Q: The target is a bacterial TfoX N-terminal domain-containing protein: MGTKGKTEASSFFWKTAEELMGRPDISEGTLMGFPCLRRVDGGFFATCDHRSGHLIVKLSRERVQEIITQGQGEPFAPAGRVFKEWALVEQRDTKKWQDLMDEAIQFVGGANR

The starting design is a 63-residue minibinder: PPHYPGLSEDQIETIEAFIRRDWAAKRGRVTVEESLRYLREAGIPATPSVIRLVERTLRELRQ

This is the structural model for those sequences.
Amino acid sequence: MGTKGKTEASSFFWKTAEELMGRPDISEGTLMGFPCLRRVDGGFFATCDHRSGHLIVKLSRERVQEIITQGQGEPFAPAGRVFKEWALVEQRDTKKWQDLMDEAIQFVGGANR
Amino acid sequence: PPHYPGLSEDQIETIEAFIRRDWAAKRGRVTVEESLRYLREAGIPATPSVIRLVERTLRELRQ
Repeated sequence: MGTKGKTEASSFFWKTAEELMGRPDISEGTLMGFPCLRRVDGGFFATCDHRSGHLIVKLSRERVQEIITQGQGEPFAPAGRVFKEWALVEQRDTKKWQDLMDEAIQFVGGANR
Repeated sequence: PPHYPGLSEDQIETIEAFIRRDWAAKRGRVTVEESLRYLREAGIPATPSVIRLVERTLRELRQ
């Protein structure tokens, strides 16, 4: 991929996502020029911060709030506005990130998202 | 809240979030035309609703 978002900082994210990208229902796309993961049926569900490589993952408002309250993630607040269905996860943990992305796939796969 | 025919709440949130992310990454050097081009590459055509959403988002950021 010749996109601007695949850097040394993002290598952990892309390695972590490797198995998911082998699934026929998952694909890589771009959003605003940054590579991100989407379901082939349309929903974007995960990417990483360009500079830090931290996970940015789409989940229900309730799940995002739970993650933040438990100290397992932080609000995603690009340019100062909090988006309640996205979480930022700083602590690099392969299994945790894979589990969160599996949750995200299910969340964005719901009807009428 | 502004009405955007043809866009779901989820689409509106995602588009705005990623425009804001792009804004931060480029230290505010983002144009409407550039944003629409990127959205089209992601499969989001430049309908009147998408154009208005991009314009509003960038206007808010410039305030």

Where does it sit?

A: Its first two helices cover a hydrophobic patch that includes target Met32, Phe34, Phe83 and Trp86, bordered by the charged Lys58, Arg81 and Glu85. Every structure and binding outcome here is computed, not measured.

Q: Does changing binder leucine 61 to methionine strengthen or weaken the complex?

A: Leu61, in helix 3, only grazes target Ala79. The edit greatly weakens the predicted complex. No reliable pose emerges, and so slight a contact doesn't explain the loss.

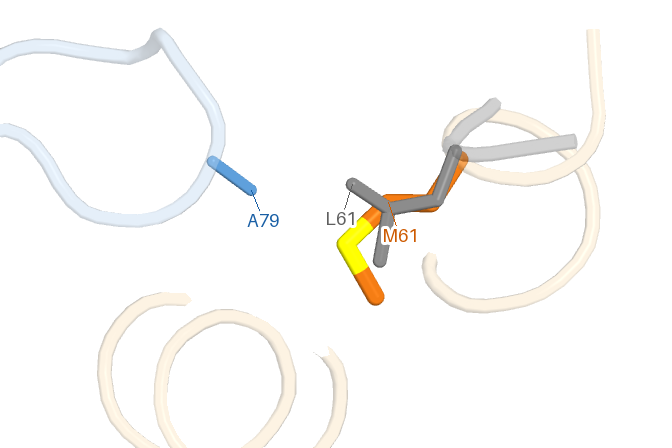
Leucine 61 to methionine near target Ala79, with the old side chain gray, the new one orange and target residues blue. Only one of the repeated predictions is pictured each time, with dashes for its possible hydrogen bonds; the text goes by what most predictions agree on, which may be fewer bonds.

Q: I'm deciding whether to order glutamate 13 to lysine. Better or worse?

A: Glu13, in helix 1, rests against target Phe83, near the similarly charged Glu85. Predicted binding is far worse, with no dependable pose. Lysine might suit target Glu85, but nearby Lys58 may repel it.

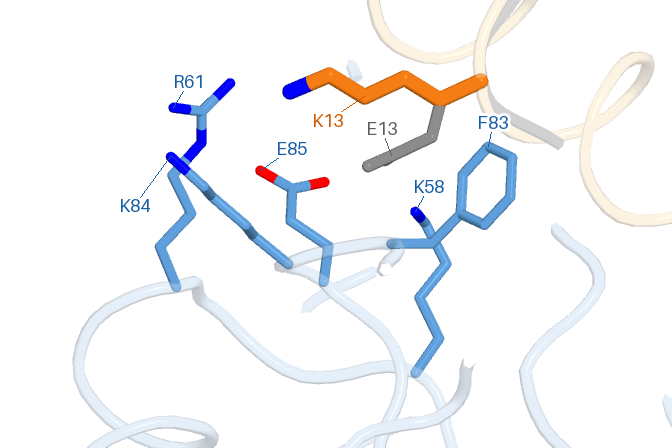
Glutamate 13 to lysine, overlaid on the earlier pose, with target Lys58, Phe83 and Glu85.

Q: Is arginine 27 to glutamate tolerated without loss of affinity?

A: Arg27 lies in a loop and makes no lasting target contact. Even so, predicted affinity falls sharply. The variant's placement is uncertain, and the contacts offer no explanation.

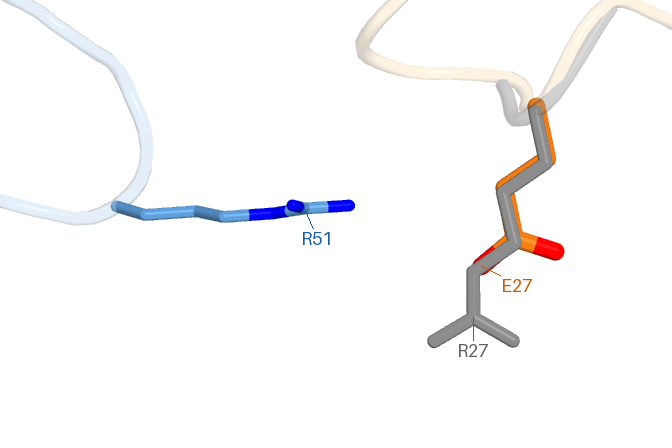
Arginine 27 to glutamate, overlaid on the earlier pose, with target Arg51.

Q: Would aspartate 10 to lysine cost the binder its grip?

A: Asp10, in helix 1, forms a salt bridge with target Lys58, touches Arg113 and lies near Glu85. Yes, the modelled grip loosens greatly. No clear pose remains; the charge reversal probably turns attraction to Lys58 into repulsion.

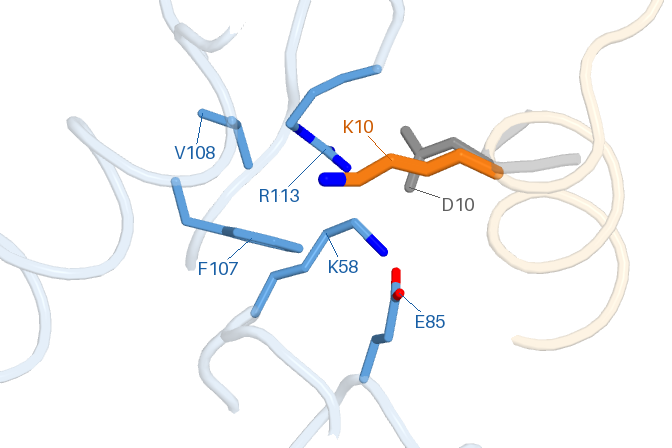
Aspartate 10 to lysine, overlaid on the earlier pose, with target Lys58, Glu85 and Arg113.

Q: Rate aspartate 10 to alanine: helps, hurts or neutral?

A: This removes the same partner of target Lys58. It hurts predicted binding badly, leaving the pose unresolved. Since alanine adds no positive charge, losing the carboxylate seems damaging in itself.

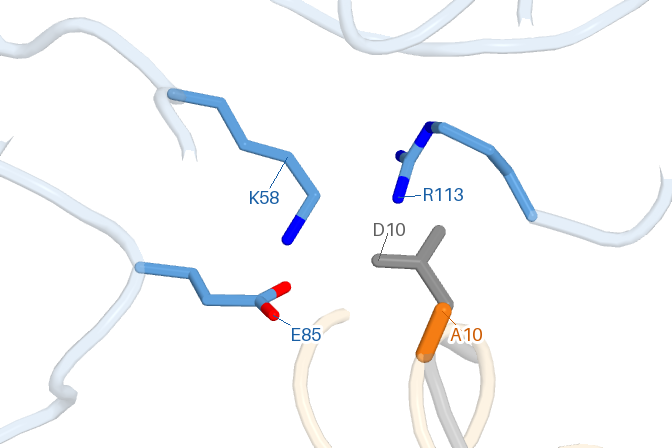
Aspartate 10 to alanine, overlaid on the earlier pose, with target Lys58, Glu85 and Arg113.

Q: Is phenylalanine 18 to tyrosine, with arginine 21 to lysine, worth pursuing?

A: Both sit in helix 1. Phe18 nestles against target Leu31, Thr47 and Trp86; Arg21 touches target Phe34 and hydrogen-bonds to the Cys48 backbone. No, predicted binding is far worse, without a trustworthy pose. A buried hydroxyl or a lost hydrogen bond could be responsible, but the edits can't be separated.

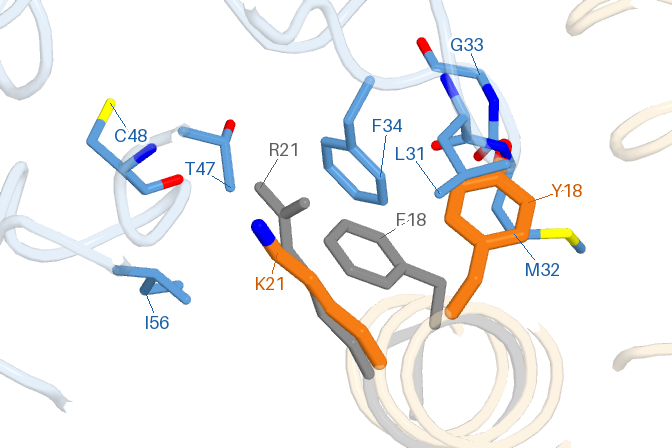
Phenylalanine 18 to tyrosine and arginine 21 to lysine, overlaid on the earlier pose, with target Leu31, Phe34, Thr47 and Cys48.

Q: Does glutamate 13 to proline strengthen or weaken the complex?

A: Glu13, again, leans on target Phe83. The predicted complex is much weaker and its arrangement uncertain. Proline lacks a backbone amide hydrogen and probably disrupts helix 1.

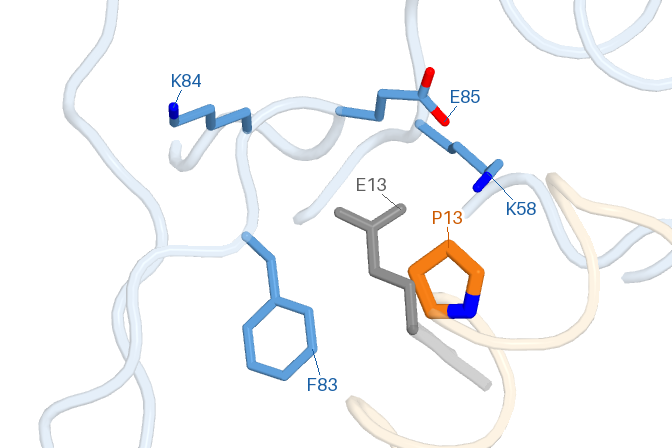
Glutamate 13 to proline, with target Lys58, Phe83 and Glu85.

Q: If I ordered alanine 42 to tryptophan, should I expect better or worse binding?

A: Ala42, in helix 2, hydrogen-bonds through its backbone to target Arg38. Expect much worse binding. There is no convincing pose, perhaps because an indole cannot fit where the backbone approaches so closely.

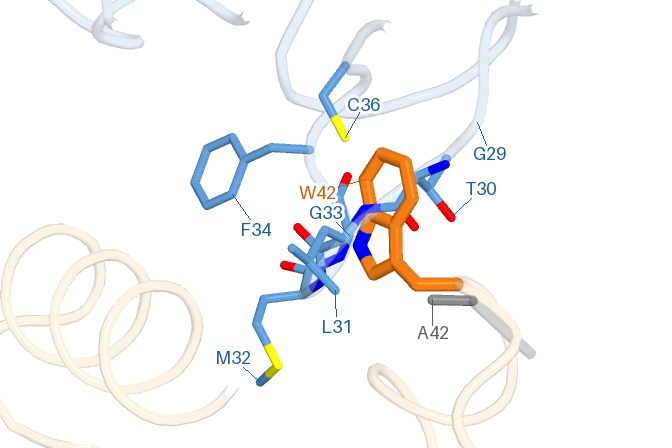
Alanine 42 to tryptophan, overlaid on the earlier pose, with target Thr30, Leu31 and Met32.

Q: Is glutamate 13 to aspartate tolerated?

A: Glu13 still lies against target Phe83, close to Glu85. Yes, and predicted affinity improves, so this variant replaces the start as the working design. Asp13 remains near Glu85 but forms a salt bridge with target Lys58 and a hydrogen bond to Trp86. Binder Ala42 also gains contact with target Phe44. The shorter side chain apparently positions the same charge better.

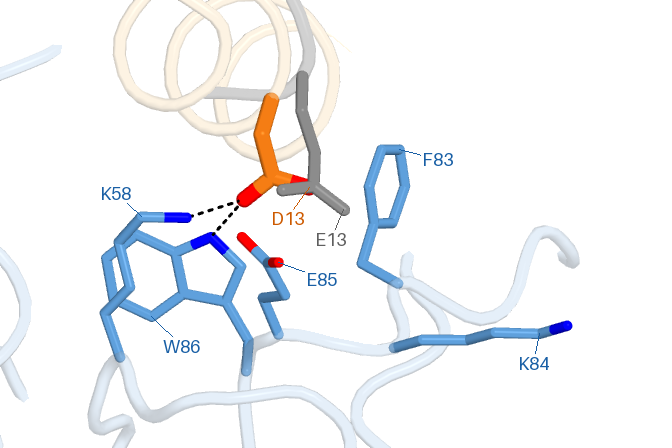
Glutamate 13 to aspartate, with target Lys58, Glu85 and Trp86.

Q: Would leucine 39 to arginine loosen the working design's grip?

A: Leu39, in helix 2, presses against target Met32. Yes, the predicted grip loosens. Arg39 finds no lasting partner, suggesting that the methionine prefers a hydrophobic neighbor.

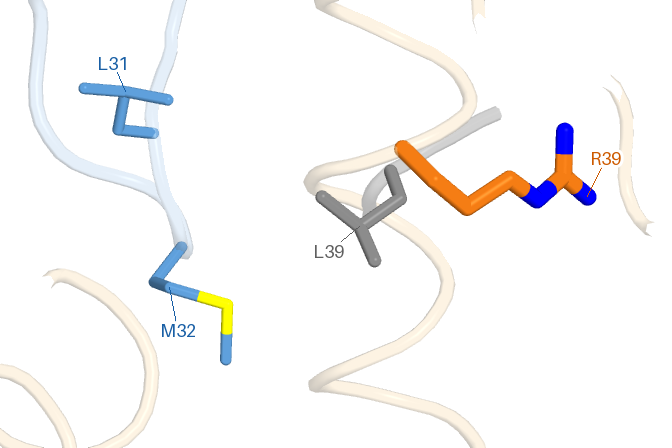
Leucine 39 to arginine, with target Leu31 and Met32.

Q: Does alanine 17 to asparagine help, hurt or do neither?

A: Ala17, in helix 1, sits against target Phe83. The edit hurts computed binding severely. No pose is reliable; a larger, polar side chain probably fits poorly against that ring.

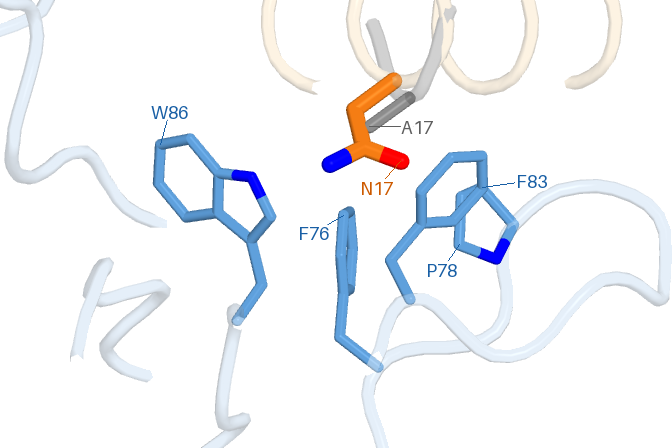
Alanine 17 to asparagine, overlaid on the earlier pose, with target Phe76, Phe83 and Trp86.

Q: Is alanine 17 to glycine worth pursuing?

A: This deletes the methyl group touching target Phe83. No, predicted binding is far worse, and the placement is unclear. Glycine may sacrifice both packing and helix stability. Together with asparagine, it suggests a need for a small nonpolar side chain.

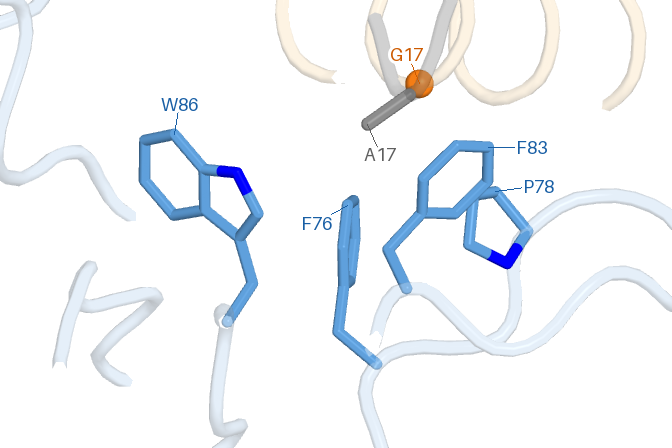
Alanine 17 to glycine, with target Phe76, Phe83 and Trp86.

Q: Do glutamate 16 to glutamine and serine 35 to glycine together strengthen or weaken the complex?

A: Glu16, in helix 1, touches target Phe83 and forms a salt bridge with Arg81; Ser35, in helix 2, brushes target Met32. The predicted complex weakens greatly. Gln16 keeps Phe83 and hydrogen-bonds to Arg81, while Gly35 has no stable contact. The binder shifts, parting its Phe18, Ile19 and Arg21 from target Leu31, Met32 and Phe34 respectively. The lost charge, a more flexible helix or both could be responsible.

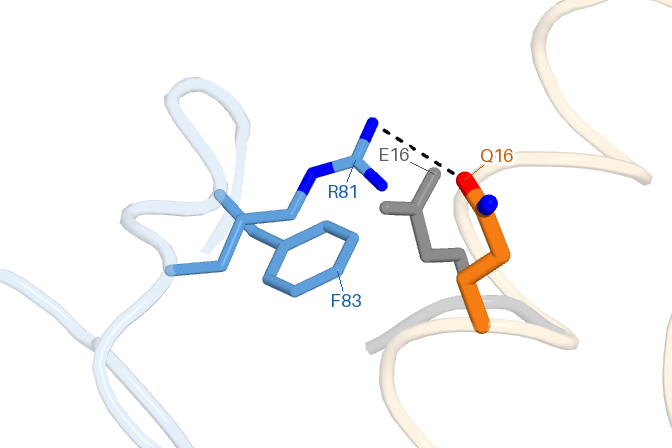
Glutamate 16 to glutamine, with target Arg81 and Phe83.

Q: I'm considering ordering serine 8 to glutamine with aspartate 13 to asparagine. Better or worse?

A: Ser8, in a loop, has no regular partner; Asp13 engages target Lys58 and Trp86. Predicted binding drops steeply, with no settled pose. Losing the salt bridge is a plausible cause, though neither edit is isolated.

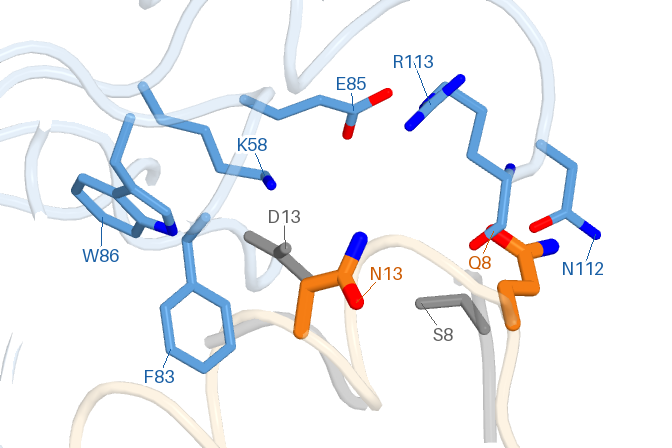
Serine 8 to glutamine and aspartate 13 to asparagine, overlaid on the earlier pose, with target Lys58, Trp86 and Arg113.

Q: Is aspartate 10 to tyrosine tolerated?

A: In the working design, Asp10 lies against target Lys58 and pairs with its charge. No, much predicted affinity is lost, and the pose is doubtful. Like lysine and alanine, tyrosine removes the acid, which is the likely common cause.

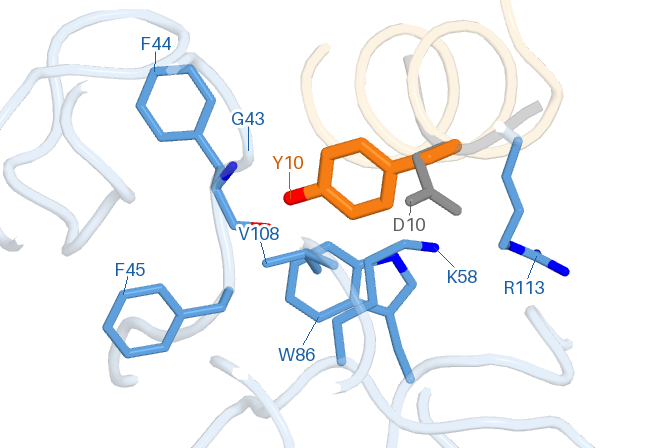
Aspartate 10 to tyrosine, overlaid on the earlier pose, with target Phe44, Lys58 and Arg113.

Q: Would serine 8 to arginine with tryptophan 23 to threonine loosen the grip?

A: Ser8 makes no persistent contact, and Trp23, in helix 1, just skims target Ala79. Yes, the modelled grip loosens greatly. No credible pose results, and these contacts don't reveal why or which edit matters.

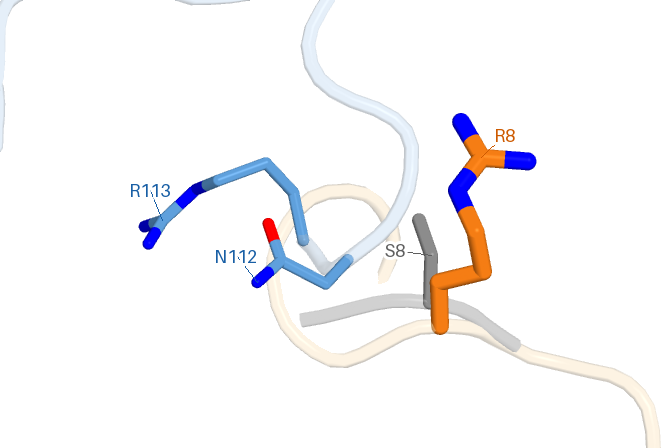
Serine 8 to arginine, with target Asn112 and Arg113.

Q: Rate alanine 42 to serine with leucine 61 to tryptophan.

A: Ala42 has its backbone bond to target Arg38 and touches Phe44; Leu61 hardly reaches target Ala79. The pair hurts predicted binding badly, leaving no firm pose. Both positions also fare poorly with other single edits, so either could contribute.

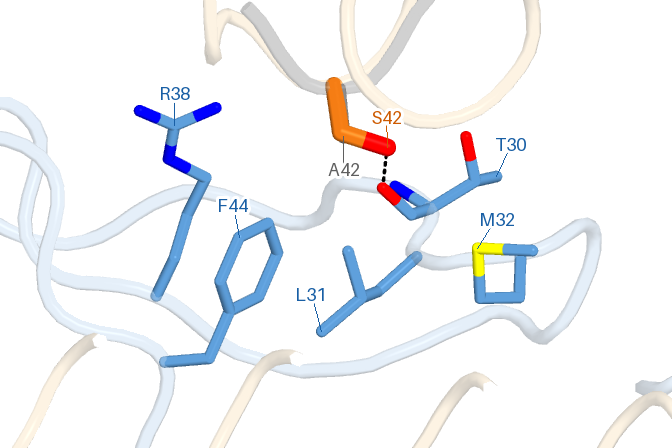
Alanine 42 to serine, with target Arg38 and Phe44.

Q: Is alanine 25 to glutamate worth pursuing?

A: Ala25, in helix 1, makes only glancing contact with target His50. Yes, predicted binding is far better, and Glu25 joins Asp13 in the working design. It rests against target Lys4, hydrogen-bonds to His50 and forms a salt bridge with Arg51. The longer, acidic side chain probably exploits a basic patch that alanine leaves unused. Elsewhere, binder Phe18 gains target Phe34, binder Arg21 gains target Phe76 and Pro78, and binder Glu16 loses its packing against target Arg81.

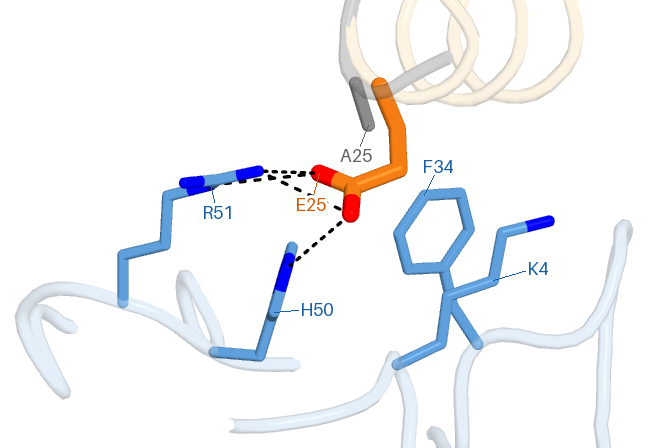
Alanine 25 to glutamate, with target Lys4, His50 and Arg51.

Q: Do arginine 20 to tyrosine and arginine 21 to phenylalanine strengthen or weaken the complex?

A: In helix 1, Arg20 lies along target Pro78, Ala79, Phe83 and the similarly charged Arg81, hydrogen-bonding to the Ala79 backbone. Binder Arg21 touches target Phe34, Phe76 and Pro78 and bonds to the Cys48 backbone. The pair strengthens the predicted complex, and both edits are kept.

Those hydrogen bonds disappear, but Tyr20 retains contact with target Pro78, Arg81 and Phe83, while Phe21 keeps its predecessor's packing and adds target Asp49 and Ile56. Binder Ala17, Ala24 and Glu25 gain packing against target Trp86, Ala79 and His50 respectively. Aromatic rings probably suit this largely hydrophobic surface, and repulsion from Arg81 may be relieved, but neither edit can take the credit alone.

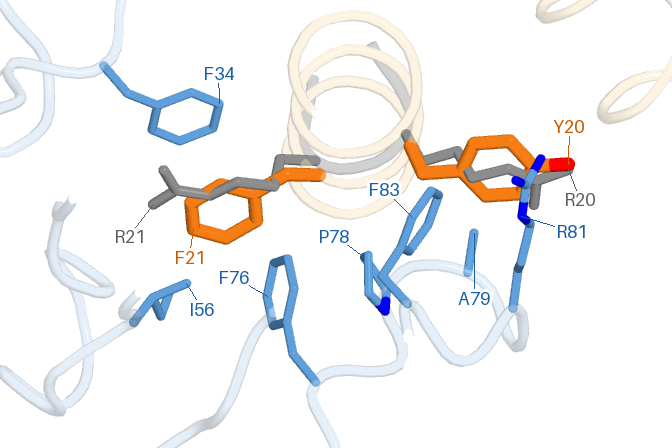
Arginine 20 to tyrosine and arginine 21 to phenylalanine, with target Phe34, Ile56, Pro78, Arg81 and Phe83.

Q: Which design is best overall?

A: The one carrying Asp13, Tyr20, Phe21 and Glu25. Its interface is confidently modelled, and it is predicted to bind far better than the start: PPHYPGLSEDQIDTIEAFIYFDWAEKRGRVTVEESLRYLREAGIPATPSVIRLVERTLRELRQ

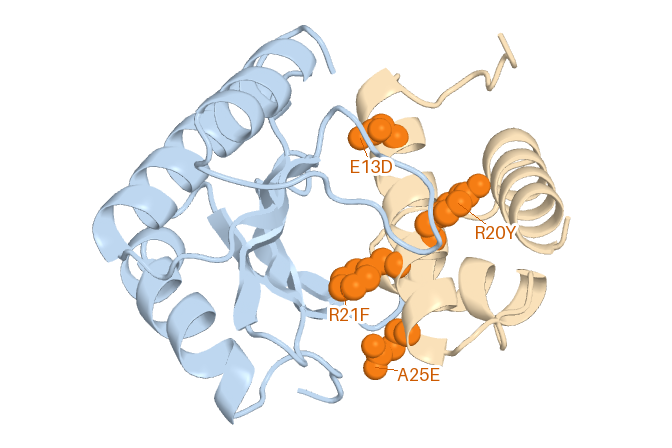
The whole final complex, with the target pale blue, the binder pale orange and side chains that differ from the start as orange spheres.

Q: What does this target want from a binder?

A: The predictions favor a helix with a hydrophobic middle and acids toward both ends. Binder Asp10 and Asp13 face target Lys58, with aspartate preferred to glutamate at position 13. At the other end, binder Glu25 reaches target Lys4, His50 and Arg51. Binder Glu16 pairs with target Arg81, though its contribution isn't isolated.

In the middle, they favor a small Ala17 against target Phe83 and Trp86, and the aromatic pair Tyr20 and Phe21 beside the binder's Phe18. On helix 2, they favor hydrophobic Leu39 against target Met32 and a compact Ala42 near target Arg38.

They argue against removing the acids near target Lys58, putting proline or glycine in helix 1's binding face, and adding a larger polar group at binder position 17, positive charge at 39 or bulk at 42. Binder Arg27 and Leu61 also warrant caution, since even residues with little target contact can be costly to change in the predictions.